Substitutions in a minibinder against a DUF3846 domain-containing protein

The surface that the binder covered on its target, a DUF3846 domain-containing protein from Actinomycetes, was made mostly of loops, with aromatic side chains lying among arginines. All structures and outcomes described here were computed, and none was measured in an experiment.

Target sequence: MITAIYLPADDEQPVRKQQIVPGDIAAYRAAVEGDLQLVTLARPGASLYVNEHGKWNHMPLNQRATVLLWVHNSAFRGRDPICGDALLVGAPDRHSQDRNVPDDYVRLFFHGDRFRVEVMVHGDDGWYRNRRTFDDWFSAYVYAVDLGQRWSLVADVRVVPAA

Starting binder, 85 residues: DEYVDRVADFVVRQVREGKAAMDPSATPAETARSVIGVLDLDDVPTPVGMTLSDEQVRAVMRKALDVLEAEDPALARVLREMVGV

Structure prediction before any mutation:
């Protein structure tokens, strides 16, 4: 059994932890309600499973999974939203077995109080922050995506604990 | 001081890039709304590990807006009104 995070597309349903057998394809398919597509997240590394045909099947936009993907994988930022439910697990080990979702994501969704957005800019090695803080992770991720889309100088974004 | 100048330059660069991304037909008000987050006192970018006083943050904003006024007076006027500095 491994710890996974389930992100329902329905904003009225909470993000939740669940135990899943790693590689249980039937359970994974049930979570996303269809054929699986894997996308990778970085910092920390993780695997996000989504419905391969979510857009074709007119599944609802998953705003939470979309901003999570866009912050943690810049190749998708602003270009490829997620439709339908999503399942987050840890990056696979050397034997291609899925692992527990990293604790960073557990803290992000279930244990954080305040959040802050930091940006890296082209031509500068450091991270920059401002005085804005957020009392929920989703608002912080939305702000991070917005910064990255509005300002071409922004090379990368991240969400960190404020306190 | 040197810190204020560096951060002000960063703010100016961010506004220039945001403006450059706007539709050429965008009004100064539309452009200002698009970039105002950079100029909000709570949005002032600070290198991680550094702390600016409230007075230093206001000095950053004034200096950045002075530079922007030389380049685009109409935009700078709208931004000053929105920021309050």
């Amino acid at each position: 059994m491994i710890t996974a995070i389930y992100l329902p597309a329905d904003d009225e349903q909470p993000v939740r932890k669940q135990q899943i057998v790693p590689g249980d394809i039937a359970a994974y398919r049930a979570a996303v309600e269809g054929d699986l597509q894997l996308v990778t997240l970085a910092r920390p590394g993780a695997s996000l499973y989504v419905n391969e045909h979510g857009k074709w099947n007119h599944m609802p936009l998953n705003q939470r999974a979309t901003v999570l993907l866009w912050v943690h994988n810049s190749a998708f930022r602003g270009r490829d939203p997620i439709c339908g439910d999503a399942l987050l697990v840890g990056a696979p080990d050397r034997h291609s077995q899925d692992r527990n979702v990293p604790d960073d994501y557990v803290r992000l969704f279930f244990h954080g109080d305040r959040f802050r957005v930091e940006v890296m800019v082209h031509g500068d090695d450091g991270w920059y922050r401002n005085r804005r803080t957020f009392d929920d992770w989703f608002s912080a991720y939305v702000y991070a995506v917005d910064l990255g889309q509005r300002w071409s100088l922004v090379a990368d974004v991240r969400v960190v604990p404020a306190a | 001081d040197e810190y204020v100048d560096r951060v002000a330059d960063f703010v100016v660069r961010q506004v220039r890039e945001g403006k450059a991304a706007m539709d050429p037909s965008a009004t100064p008000a539309e452009t200002a709304r698009s970039v105002i987050g950079v100029l909000d006192l709570d949005d002032v970018p600070t290198p991680v590990g550094m702390t600016l006083s409230d007075e230093q943050v206001r000095a950053v904003m004034r200096k950045a807006l002075d530079v922007l006024e030389a380049e685009d007076p109409a935009l700078a006027r709208v931004l000053r009104e929105m920021v309050g500095v």

At the start, the binder's first helix set F10 against target V121, and Q14 against target W151 and L153. A long binder loop ran alongside target W127 to R132, making backbone hydrogen bonds and salt bridges. Each mutant was made from the best design so far, the baseline, and compared with it.

Mutant 1 combined A8S in the first helix with T46A in the long loop. A8 had no steady target contact, while T46 hydrogen-bonded to target R129, backbone to backbone. Predicted affinity was far higher, and both substitutions entered the baseline. A46 kept the backbone bond, suggesting that the threonine side chain was dispensable. Binder Q14 gained a hydrogen bond to target S152, while binder E17, D42 and D43 gave up some contacts. Neither substitution could be credited alone.

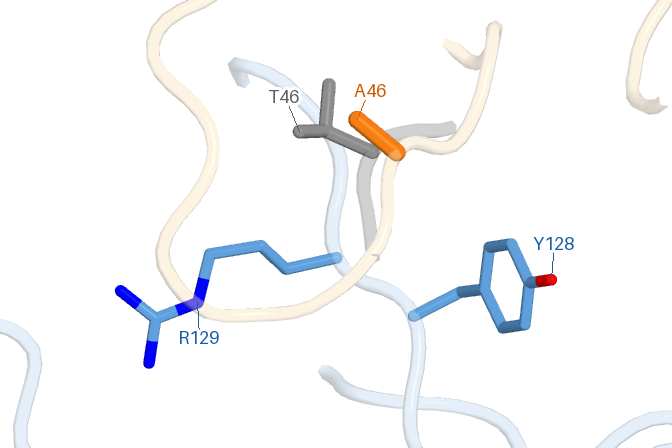
T46A beside target Y128 and R129, with the old side chain gray, the new one orange and target residues blue. Here and below, any dashes link polar atoms that lie close in one sampled model; a bond that most other predictions lack is treated as absent in the text.

Mutant 2 carried A20K, S25G and D54S. A20 in the first helix and S25 in a loop made no lasting target contact, whereas D54 in the third helix formed a salt bridge with target R131. It scored far below the baseline. The model could not place it reliably, which left the cause open.

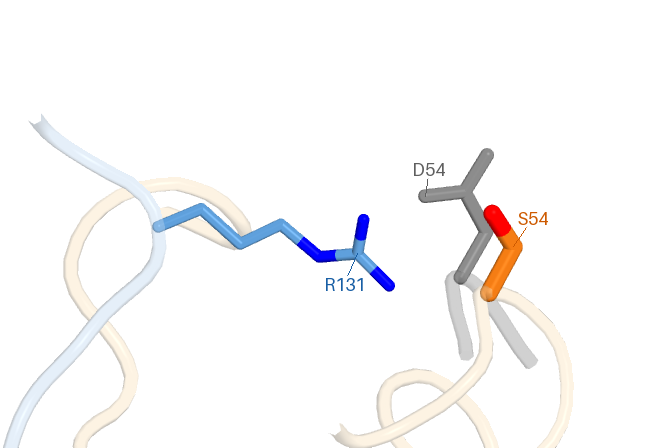
D54S beside target R131.

Mutant 3 paired D54S, again replacing the partner of target R131, with L65F at a third-helix position off the interface. By the model, it was much less likely to bind. No dependable complex emerged. The larger phenylalanine may have disturbed the binder's own packing, but it was not tested alone.

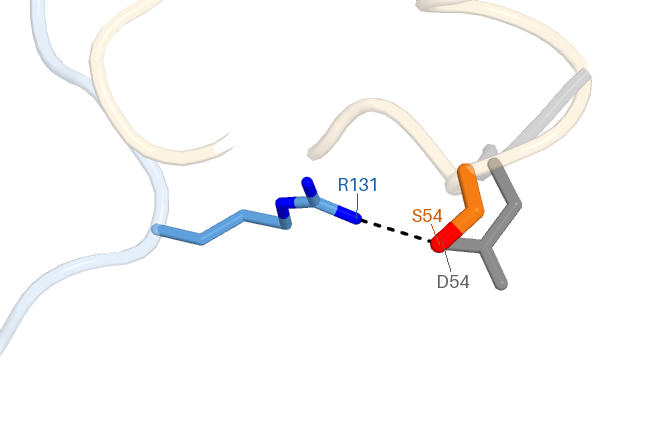
D54S and the neighboring target residue R131.

Mutant 4 brought together R33E, P45F and V57A. R33 in the second helix had no steady partner, loop residue P45 rested on target Y128 and W151, and V57 in the third helix grazed target R131. The set was expected to reduce affinity sharply, and the binding geometry was uncertain. Proline restricts the backbone, so its loss may have loosened the loop.

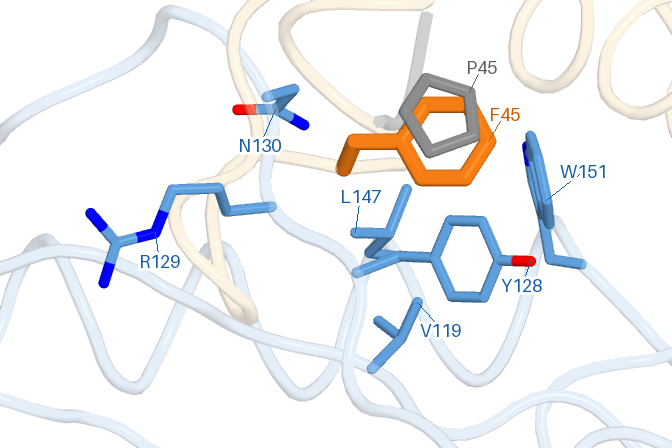
P45F overlaid on the earlier pose, near target Y128, L147 and W151.

Mutant 5 introduced R6E and M50I. R6 in the first helix formed a salt bridge with target D124, and loop residue M50 had no persistent contact. Predicted affinity was much lower. Without a trustworthy structure, repulsion between the new glutamate and target D124 was only a plausible explanation.

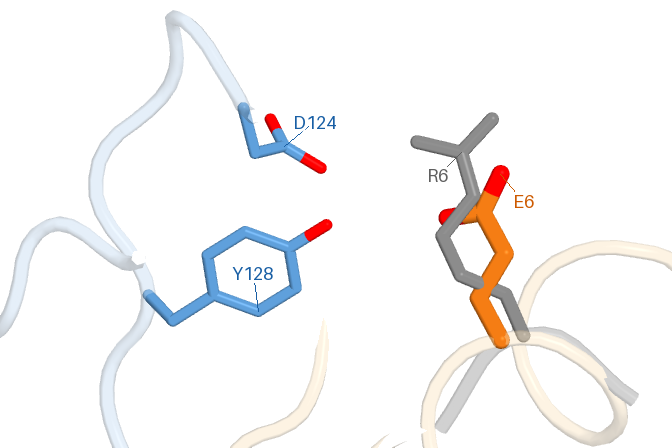
R6E overlaid on the earlier pose, with target D124 and Y128.

Mutant 6 had R13G in the first helix, with D42P and L52V in the long loop. R13 lay against target L153, D42 lay against target R132, and L52 brushed target R131. It fell far below the baseline and had no clear placement. Glycine can destabilize a helix and proline can redirect a loop, so backbone effects may have contributed.

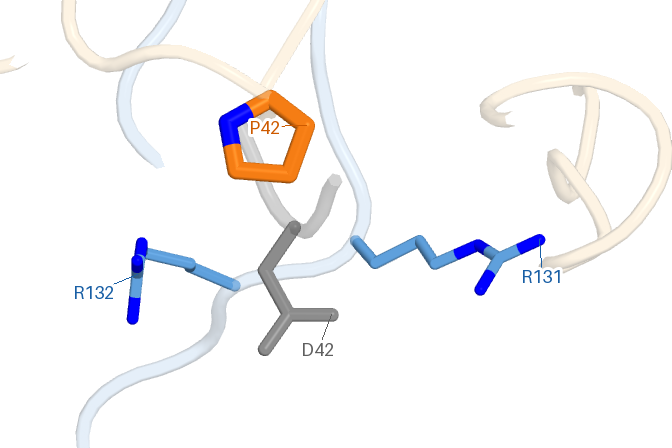
D42P overlaid on the earlier pose, with target R131 and R132.

Mutant 7 contained Q14E, D43F and P47A. Q14 nestled against target W151 to L153, hydrogen-bonding to S152 and L153. In the loop, D43 formed salt bridges with target R132 and R150 and a hydrogen bond with Y143, while binder P47 touched target Y128. The model judged binding far less likely and gave no reliable contacts. Losing the aspartate's charge or the glutamine's hydrogen-bond donor could have been costly.

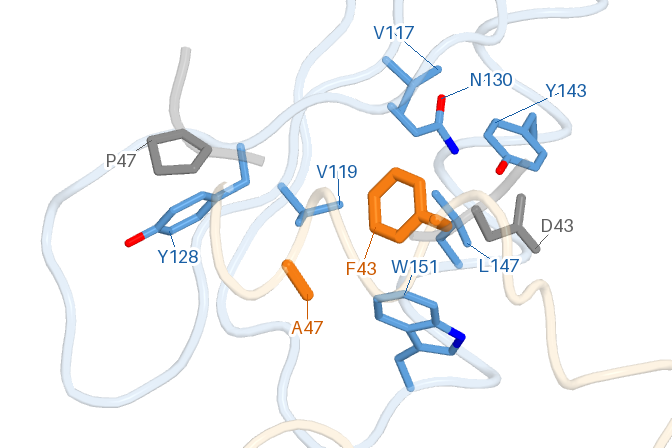
D43F and P47A among target residues including Y128, N130, Y143 and W151.

Mutant 8 combined F10M, Q14K and L52H. F10 sat against target V121 and Y128, Q14 engaged target W151 to L153, and L52 only just reached target R131. Predicted affinity dropped steeply, and the complex was unresolved. Methionine lacks a flat ring and lysine cannot reproduce an amide's hydrogen bonding, so the first helix may have fitted less well.

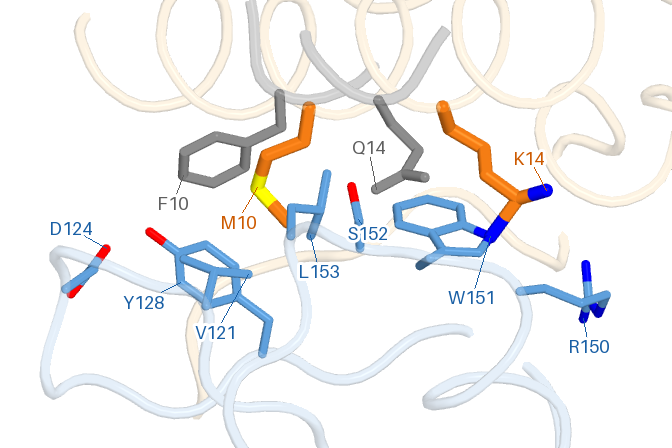
Q14K and F10M with target residues including V121, Y128, W151 and S152.

Mutant 9 altered the first helix with V7F and R13N. V7 skimmed target Y128, and R13 leaned on target L153. This pair scored far below the baseline, with no convincing bound arrangement. Crowding by phenylalanine was one possible reason, and asparagine's weak preference for helices was another.

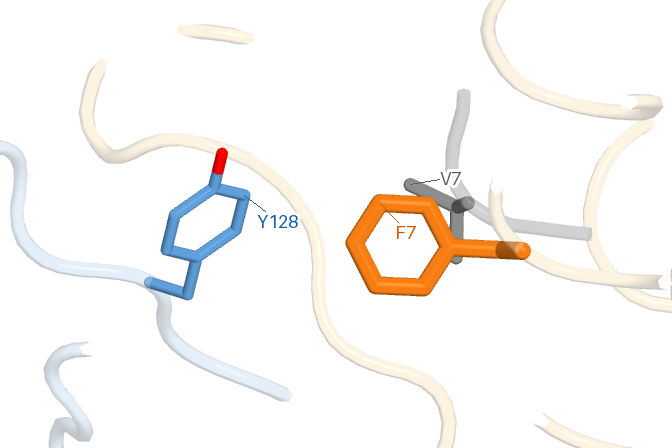
V7F beside target Y128.

Mutant 10 carried E17M, D43S and V48I. E17 in the first helix hydrogen-bonded to target S152, and D43 engaged target R132, Y143 and R150. Loop residue V48 fitted against target E118, W127, Y128 and R129. The substitutions were expected to reduce affinity greatly. New contacts could not be assigned, but serine could not preserve the salt bridges, and isoleucine may have been too large for the valine's site.

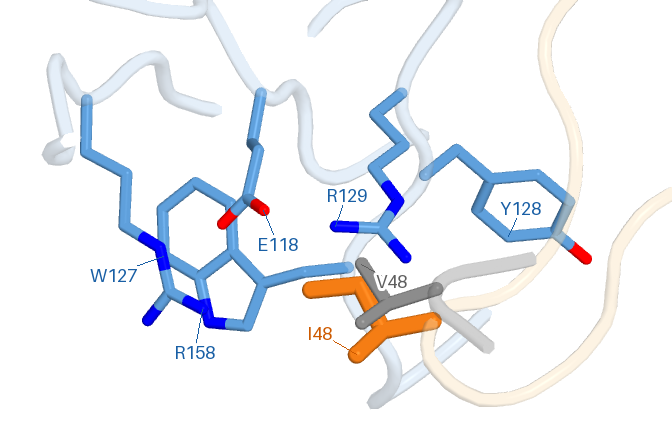
V48I with target E118, W127, Y128, R129 and R158.

Mutant 11 introduced V38I, P47E and L52I. V38 in the second helix touched target W151, P47 met target Y128, and L52 had marginal contact with target R131. By the model, binding became much less likely, with no settled orientation. Proline rings often stack well on tyrosine, so glutamate may have been a poor replacement, although either isoleucine could also have mattered.

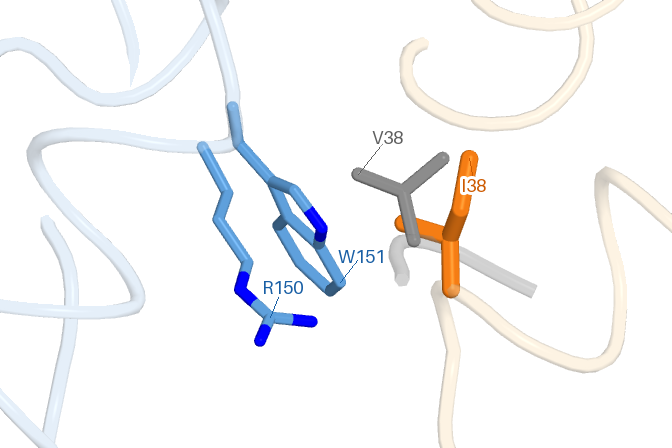
V38I beside target R150 and W151.

Mutant 12 paired F10E with D54Q, replacing the ring that lay on target V121 and Y128 and the charge that faced target R131. Predicted affinity was far lower. The structure was too uncertain to interpret, though placing a carboxylate against a largely nonpolar patch was a likely penalty.

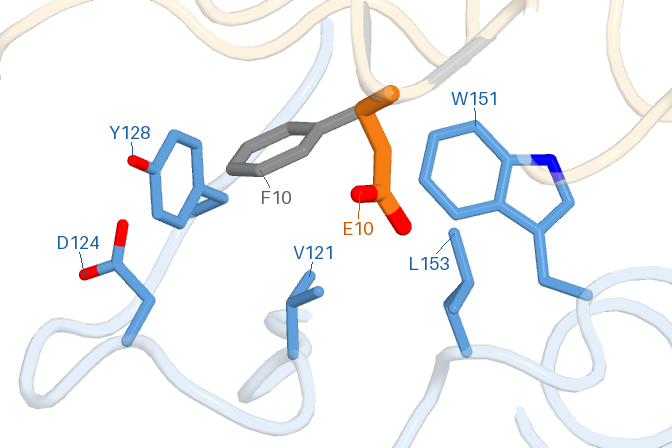
F10E overlaid on the earlier pose, near target V121, Y128 and W151.

Mutant 13 combined A29E, L39F and D54S. A29 and L39 in the second helix had no steady target contact, and D54 held its salt bridge to target R131. It scored far above the baseline, and all three substitutions were carried forward. S54 hydrogen-bonded to target R131, while E29 and F39 stayed off the interface. Binder F10 now reached target W151, binder R13 formed a salt bridge with target D124, and binder Q14 met target V121. Some hydrogen bonds from the first helix to target S152 and L153 were lost. The second-helix substitutions may have adjusted how the binder sat, but none of the three was isolated.

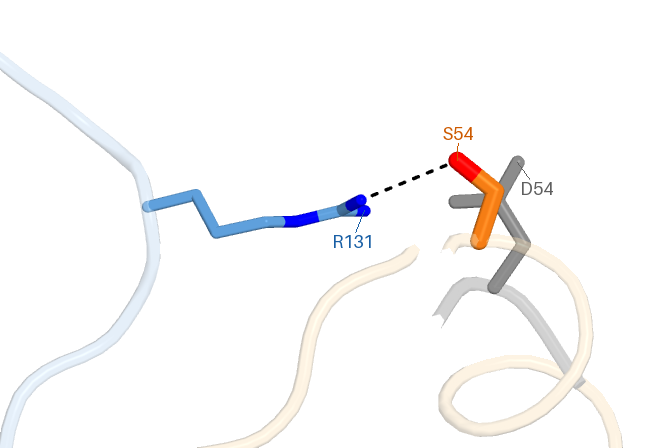
D54S shown with target R131.

Mutant 14 added A20K in the first helix and A74V in the fourth. Neither alanine had a lasting target contact. Predicted affinity was much lower than the new baseline's, and no credible complex was found. The contacts did not explain the loss.

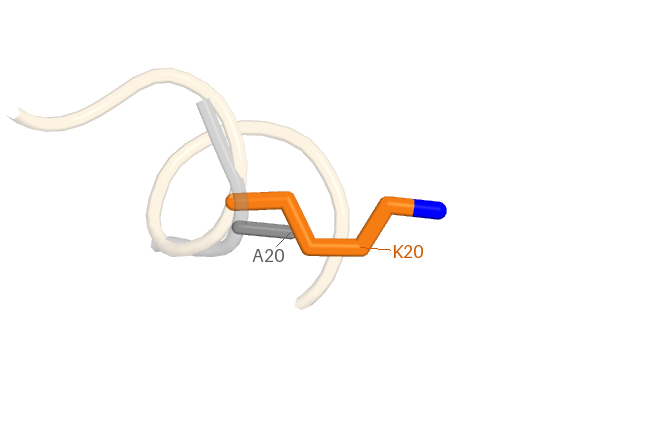
A20K overlaid on the earlier pose, with no target residue close enough to draw.

Mutant 15 combined S25G in a loop with L65F in the third helix, both at positions without steady target contact. It was far less likely to bind, by the model, and its placement was uncertain. Extra loop flexibility or altered packing within the binder might have been responsible.

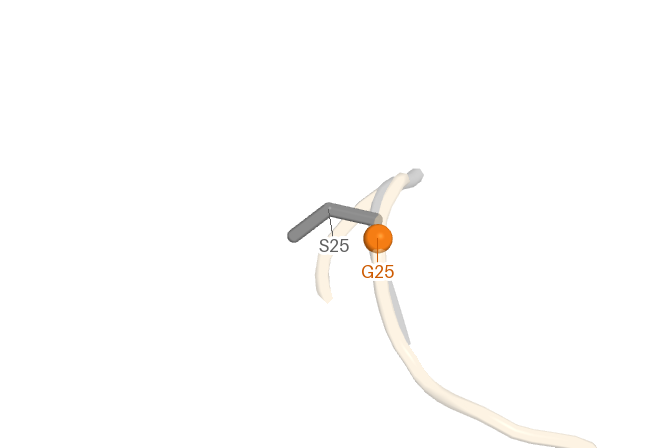
S25G overlaid on the earlier pose, with no target residue near enough to show.

The best design overall was mutant 13, which carried A8S, A29E, L39F, T46A and D54S and scored far above the start.

Final sequence: DEYVDRVSDFVVRQVREGKAAMDPSATPEETARSVIGVFDLDDVPAPVGMTLSSEQVRAVMRKALDVLEAEDPALARVLREMVGV

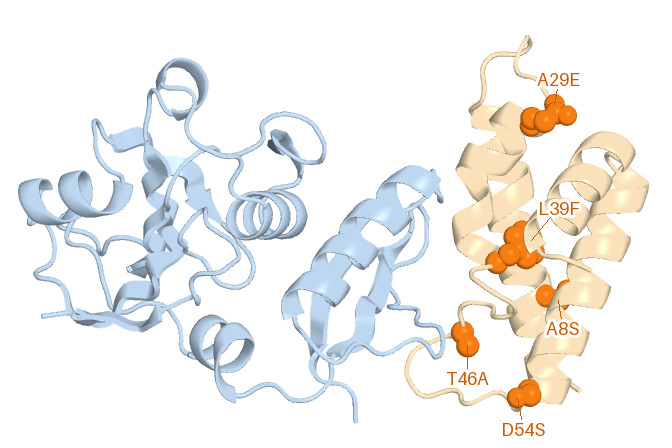
The final complex, with the target pale blue, the binder pale orange and side chains that differ from the start as orange spheres.

Because substitutions always came in groups, preferences at single positions remained inferences. On the first helix, the predictions favored an aromatic F10 against target V121, Y128 and W151, a positive R13 opposite target D124, and a neutral amide at Q14 hydrogen-bonding to target W151. The second helix offered backbone hydrogen bonds to target R150, W151 and S152, with binder V38 resting on the tryptophan.

In the long loop, the predictions favored acidic residues followed by compact nonpolar ones. In the final complex, binder D40 engaged target R132, R150 and Y143, and binder D43 paired with target R131. Binder P45, P47 and V48 covered the target's aromatic rings, while the backbones of A46 and V48 bonded to target R129 and W127, respectively. At binder position 54, a small polar serine sufficed alongside E29 and F39.

The predictions disfavored mutants that put charge at binder positions 10 or 14, removed the charge at 43, or replaced the prolines at 45 and 47. They also gave no grounds for treating positions off the interface as free to change, since mutants confined to them had much lower predicted affinity.